Engineer: The target is an MmcQ-like protein from Gammaproteobacteria: MEQVHLEHYLHNLKAAQQDYPFGPDVLVYKVMGKMFALLTKNEAGCSVNLKAQPSDVEVLVDEFMAISPGYHMNKRHWITVKLKGDVPAGMIENLAGQSYALVVSKLTKKLQLELDELAYIGKE

The starting nanobody is: QVQLVESGGGLVQAGGSLRLSCAASRRLDNLRTAAWFRQAPGKEREFVAKIKWYDGTATYGDSVKGRFTISRDKGKNTVYLQMDSLKPEDTAVYYCAALVLYEKGGRDNFTIYWGQGTQVTVSS

The predicted pose of the binder on its target:
Amino acid sequence: MEQVHLEHYLHNLKAAQQDYPFGPDVLVYKVMGKMFALLTKNEAGCSVNLKAQPSDVEVLVDEFMAISPGYHMNKRHWITVKLKGDVPAGMIENLAGQSYALVVSKLTKKLQLELDELAYIGKE
Amino acid sequence: QVQLVESGGGLVQAGGSLRLSCAASRRLDNLRTAAWFRQAPGKEREFVAKIKWYDGTATYGDSVKGRFTISRDKGKNTVYLQMDSLKPEDTAVYYCAALVLYEKGGRDNFTIYWGQGTQVTVSS
């Protein structure tokens, strides 16, 4: 999967905001202040860290060479996906969407309501 | 719509045995990995065992190694968990999971199906 295609997908998730807290080689995507994706480019290539349920992590990591437990993150709740490898682009987008949904599900009720309202305002 | 259905749970004395089965409501094409997880009250869901569907390679959680055996019958599209030397600490709801790859609209994707769970109670 090309990095720019994943960036486009992530950027178009509802109320997603991108940031560079660690410099230009690390893109952080947040929803309502909570990180749901971390896109890193380095000498090993481009990878994305995504939040996942611990049980899903267990099932995925042995089946795909390009999926590993989260690098520099809580390994039980995050995965690292190499963009070039045995994971299809559609699956990477699915995993990214699941990360976003998981983070949204853990927001406070107040933030979830604010997120719902932003959908009608932010599309102008 | 696909549902996984666990069976074989129940009450057993410590040192006893149970065999759990998990079957889909319809045949699952392109099943890659089947797994068992368990959750005791007040605890996080714990990995028990997984099996690669086509070659039968099995992996076990540390707490069950040497006591539990995962197997599958490809013809019946069914996964099993043989539980021997049961301990009160094995008391939990046991869930099966299946990682399935599929294609939709020319794009490769995945899903993980989950069962509703079966209760296993081990009395001292």

Analyst: Every structure and binding outcome here comes from computation, not from experiment.

Engineer: With each chain numbered sequentially, the first trial makes the binder replacements K52->R and D108->E. K52, in CDR2, only grazes target D62. D108, in CDR3, rests on target P88 and shares a backbone hydrogen bond with M91. What happens?

Analyst: The pair is predicted to be beneficial and becomes the running best. R52 forms a salt bridge with target E63, while E108 keeps the same contacts. Arginine's longer reach may explain the gain, though neither replacement is tested separately.

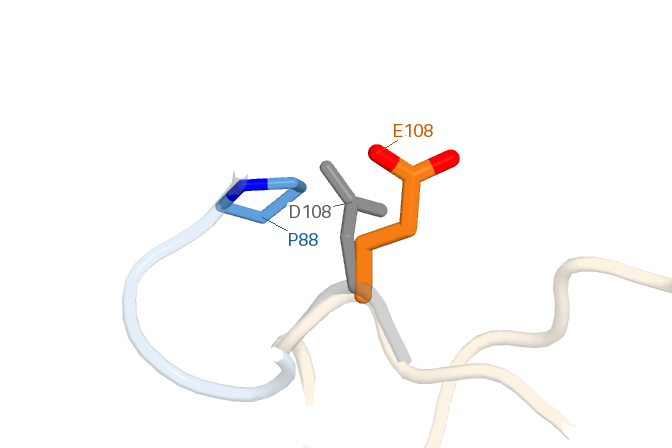
D108->E beside target P88, with the old side chain gray, the new one orange and the target blue. The close-ups each come from a single predicted structure, whose polar contacts are dashed; only those that persist from model to model count as bonds in the text.

Engineer: What about L101->D with I112->P in CDR3? L101 touches target F64, and I112 lies against target D56 and V59.

Analyst: They are expected to hurt badly, and no reliable binding mode emerges. Aspartate puts a charge beside an aromatic ring and proline constrains the backbone, so either could be responsible.

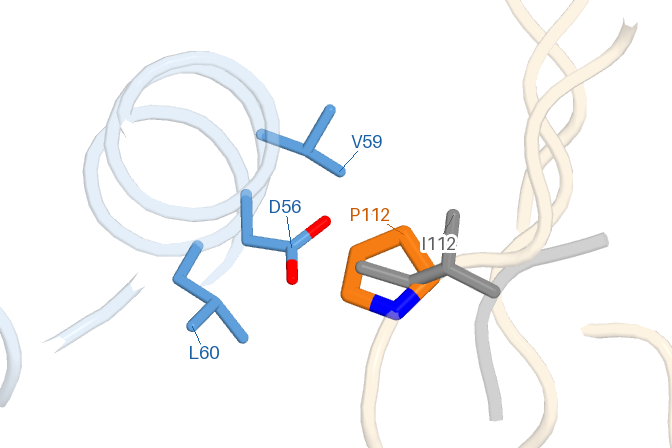
I112->P with target D56, V59 and L60.

Engineer: Suppose I112->Y comes with E108->M, at the position touching target P88 and M91?

Analyst: That variant is predicted to bind far more weakly. Its placement is uncertain. Tyrosine may be too bulky beside target D56 and V59, but methionine could contribute too.

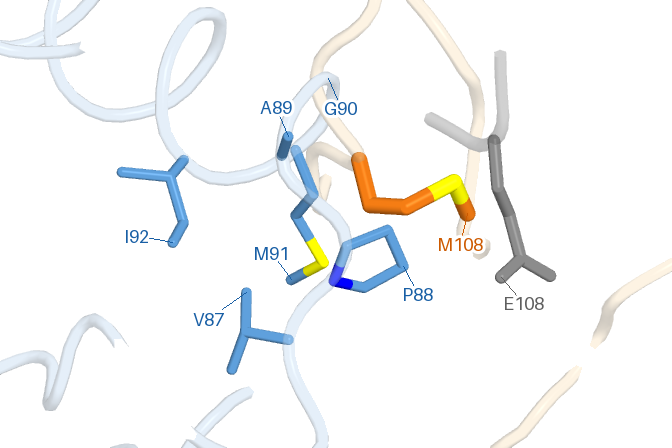
E108->M overlaid on the earlier pose, near target P88, G90 and M91.

Engineer: Binder L99, in CDR3, sits against target V59, L60 and E63. How does L99->Q fare?

Analyst: It is predicted to be strongly deleterious, leaving no dependable pose. A polar amide probably suits the hydrophobic surface of V59 and L60 poorly.

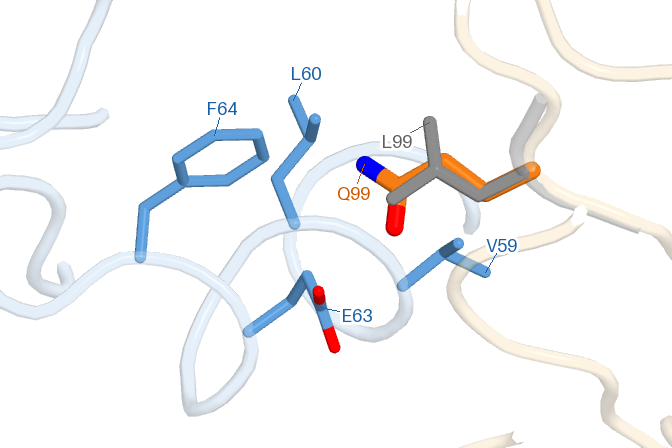
L99->Q on the earlier pose, with target V59, L60, E63 and F64.

Engineer: In CDR1, T33 hydrogen-bonds to target E63. What does T33->V do?

Analyst: This replacement is expected to help and joins the running best. V33 gives up the hydrogen bond and nestles against target V59 and E63. Valine has a methyl in place of threonine's hydroxyl, which suggests nonpolar packing is worth more here.

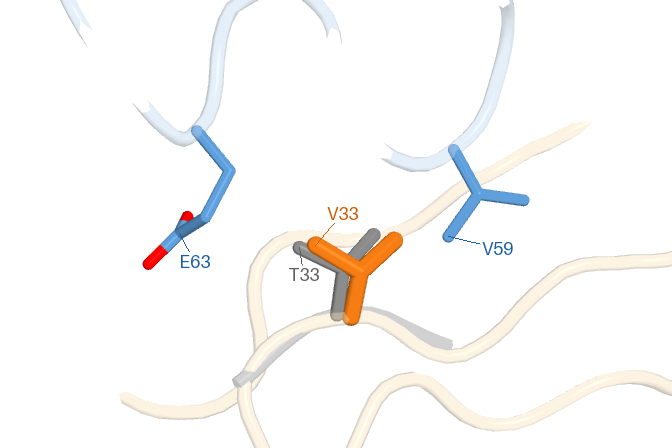
T33->V beside target V59 and E63.

Engineer: And N109->R in CDR3? The asparagine leans on target N94 and hydrogen-bonds to it.

Analyst: The prediction is neutral, so the running best keeps N109. R109 still touches N94 but lacks the bond, while binder R107 gains contact with target G90, and binder F110 with target Q98. These changes may cancel out.

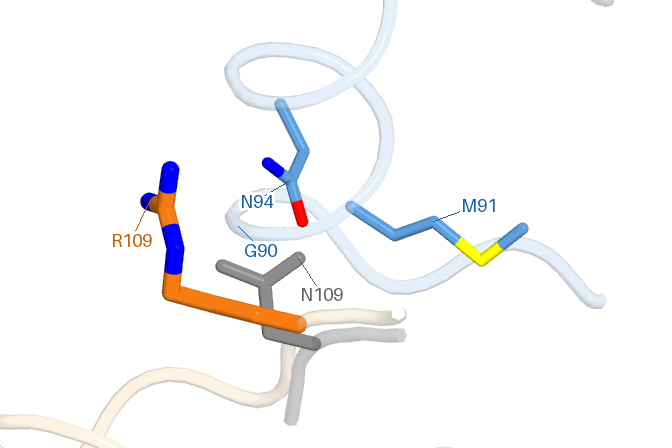
N109->R with target G90, M91 and N94.

Engineer: Its neighbor F110 contacts target L60, M91, N94 and L95, with a backbone hydrogen bond to N94. What comes of F110->L?

Analyst: Much weaker binding is predicted, with no trustworthy pose. Leucine is also hydrophobic, so this helical patch seems to need the ring's size or flat shape.

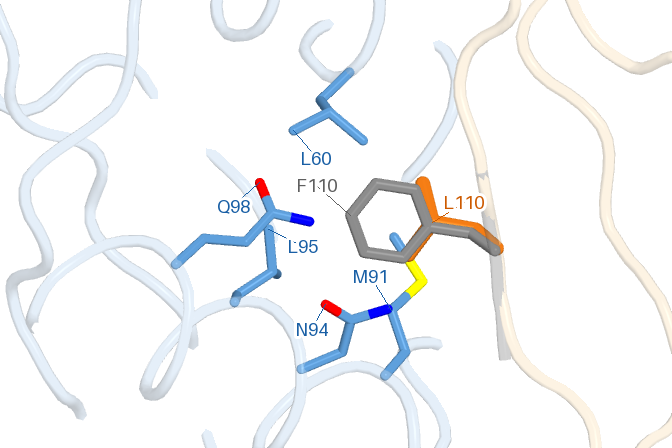
F110->L on the earlier pose, among target L60, M91, N94 and L95.

Engineer: How about V33->A with R52->K? V33 touches target V59 and E63, and R52 pairs with E63's charge.

Analyst: Together they are expected to hurt greatly. Both still touch E63, but the V59 contact and the salt bridge disappear. Binder K50 also loses its salt bridges to target E58 and D62, and binder L101 leaves target F64. New contacts from binder R32 and I112 apparently cannot compensate. The shorter side chains may shift the interface, though neither can be singled out.

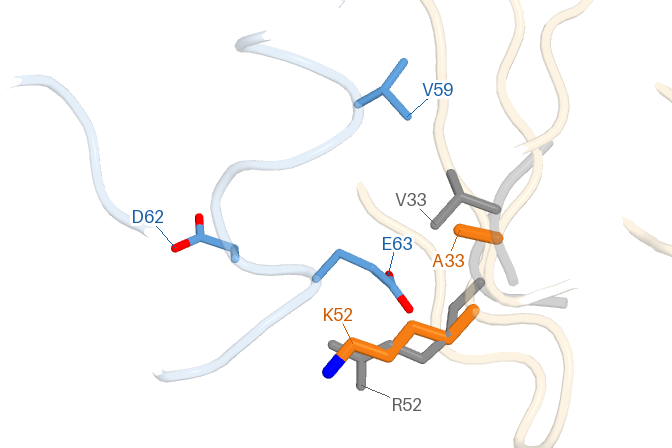
V33->A and R52->K with target V59, D62 and E63.

Engineer: K50, in CDR2, makes those salt bridges and hydrogen-bonds to the backbone of target E58 and V61. What if K50->N accompanies I112->Y, beside target D56 and V59?

Analyst: The combination is predicted to be highly deleterious and cannot be placed reliably. Asparagine lacks lysine's charge and reach, which may matter, but I112->Y also appears in an earlier losing pair.

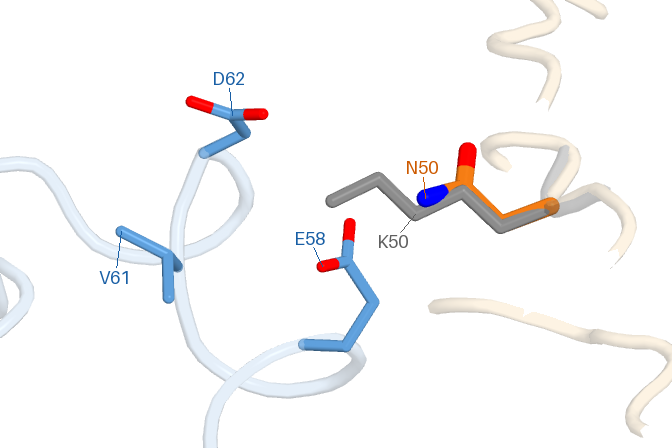
K50->N on the earlier pose, near target E58, V61 and D62.

Engineer: What does R52->Q do alone, given arginine's salt bridge to target E63?

Analyst: It is expected to hurt severely, and the pose becomes uncertain. Glutamine is polar but uncharged, suggesting that positive charge matters beside this acidic loop.

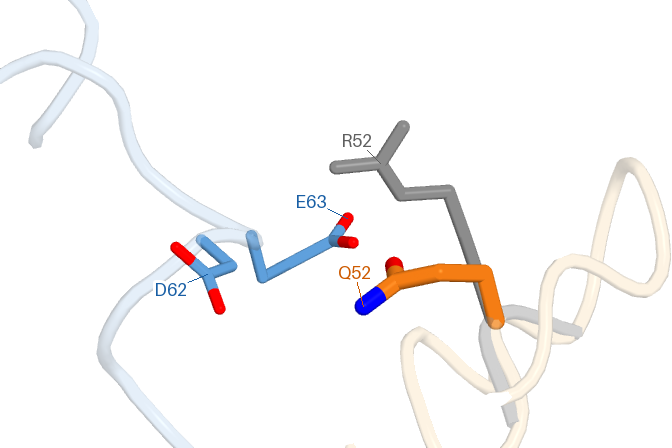
R52->Q on the earlier pose, beside target D62 and E63.

Engineer: Next come Y54->I and N109->T. Y54, in CDR2, has no consistent target contact, while N109 touches and hydrogen-bonds to target N94. What is the result?

Analyst: This design is predicted to bind more tightly and becomes the running best. I54 likewise makes no lasting contact, and T109 keeps the hydrogen bond without the packing. The contacts don't explain the gain or show which replacement supplies it.

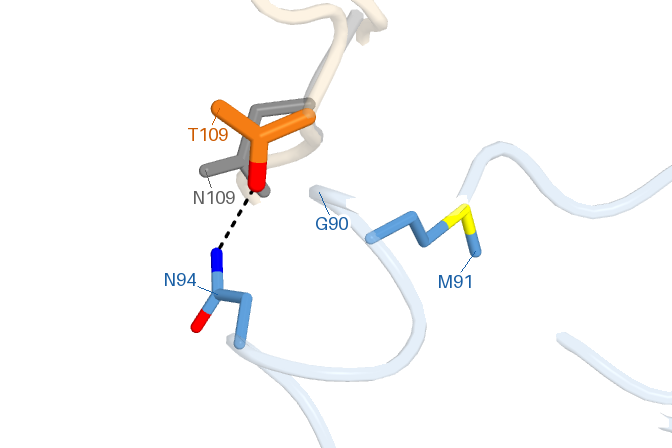
N109->T with target G90, M91 and N94.

Engineer: What about L101->E with F110->L? L101 meets target F64, and F110 now lies against target M91, N94 and L95.

Analyst: A large loss in binding is predicted, without a credible pose. F110->L is already damaging alone, so the effect of a charge beside F64 stays unclear.

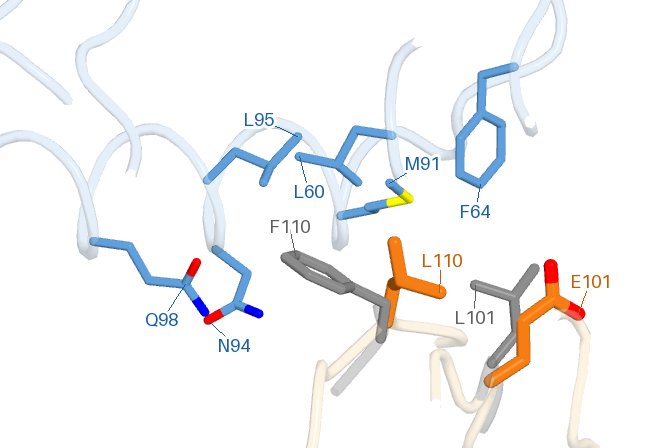
L101->E and F110->L on the earlier pose, with target F64, M91, N94 and L95.

Engineer: And F110->A, at that same patch of target M91, N94 and L95?

Analyst: It is predicted to be very deleterious. A110 retains the M91 contact and the backbone bond to N94, but no longer packs against N94 or L95. Binder E108 and T109 pick up target G90 and binder I112 reaches target L60, while binder L101 loses F64. These adjustments probably cannot replace the ring's surface.

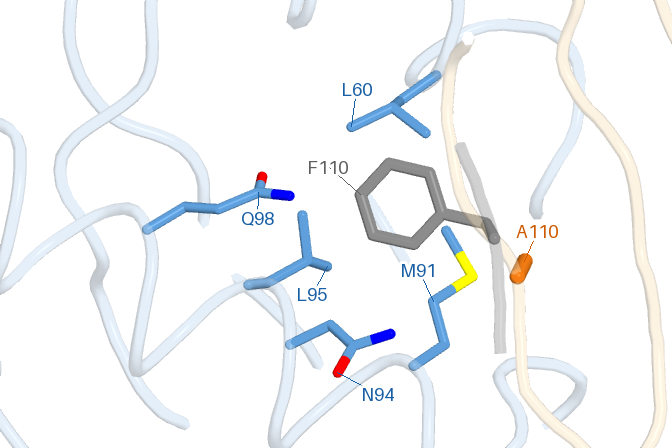
F110->A among target L60, M91, N94 and L95.

Engineer: How does I112->H fare, where isoleucine rests on target D56 and V59?

Analyst: The variant is predicted to bind much more weakly. H112 touches and hydrogen-bonds to D56 but loses V59, and binder K50 loses its salt bridge to target E58. A polar bond seems a poor trade for hydrophobic packing here.

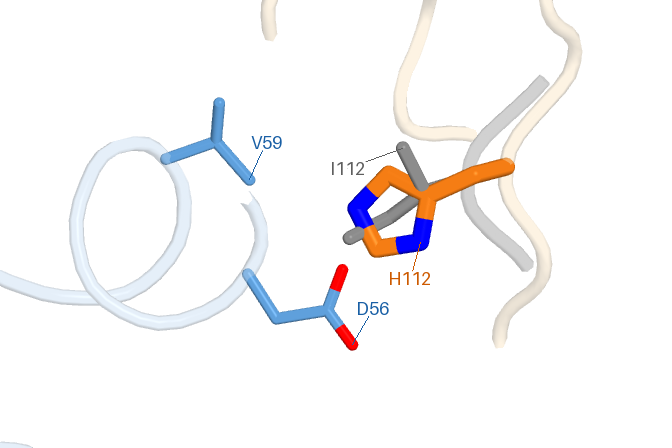
I112->H beside target D56 and V59.

Engineer: R32, in CDR1, lies against target E63 and forms a salt bridge with it. What if R32->Y comes with L101->V, at the contact with target F64?

Analyst: They are expected to hurt substantially, with no clear binding mode. Either the lost charge or valine's shorter reach could account for it.

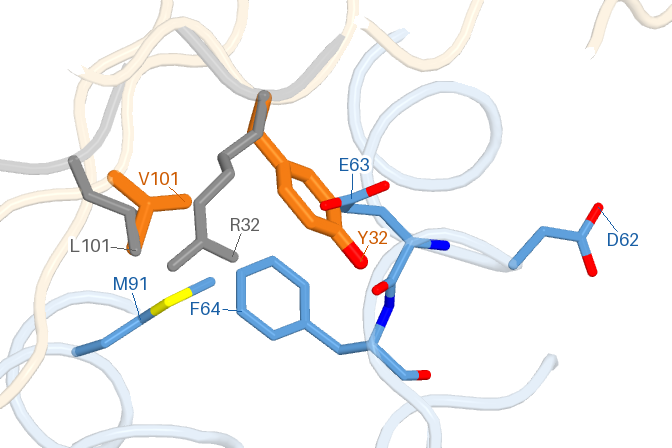
R32->Y and L101->V on the earlier pose, near target D62, E63 and F64.

Engineer: And R32->P alone, at that salt bridge to target E63?

Analyst: Far weaker binding is predicted, and the pose is unresolved. Proline removes the charge and may also distort CDR1.

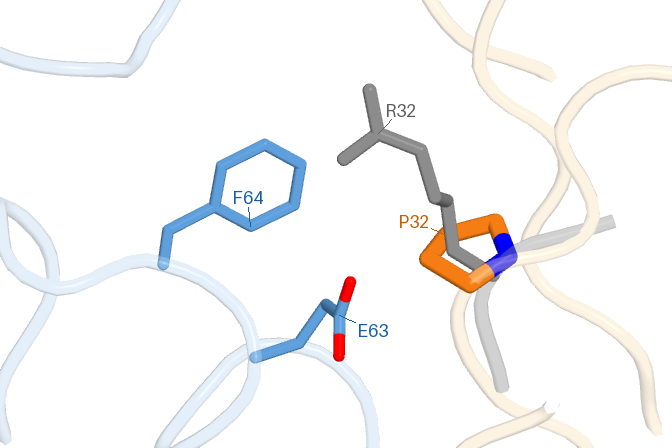
R32->P on the earlier pose, beside target E63 and F64.

Engineer: Which design is best overall?

Analyst: The one carrying T33->V, K52->R, Y54->I, D108->E and N109->T, which is predicted to bind far more tightly than the start, with a confidently modelled interface: QVQLVESGGGLVQAGGSLRLSCAASRRLDNLRVAAWFRQAPGKEREFVAKIRWIDGTATYGDSVKGRFTISRDKGKNTVYLQMDSLKPEDTAVYYCAALVLYEKGGRETFTIYWGQGTQVTVSS

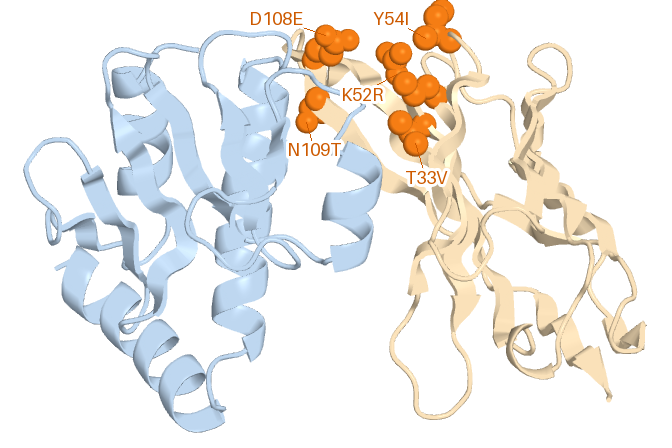
The whole final complex, with the target pale blue, the binder pale orange and side chains that differ from the start as orange spheres.

Engineer: So what does this target want from a binder?

Analyst: The predictions favor long, positive side chains facing its acidic residues: binder R32 and R52 at target E63, and binder K50 at target E58 and D62. They also favor fitted hydrophobic groups: binder V33, L99 and I112 around target V59, binder L101 at target F64, and the binder's F110 ring against target M91 and L95. The case for K50 and L101 is less direct, since neither changes alone. Binder F37, E44, F47, R107 and W114 also make contacts but are never varied.

Binder position 109 is more tolerant, though the best design keeps its hydrogen bond to target N94. The predictions argue against removing the positive charges, shrinking F110, putting polar side chains at 99 or 112, or placing proline at 32.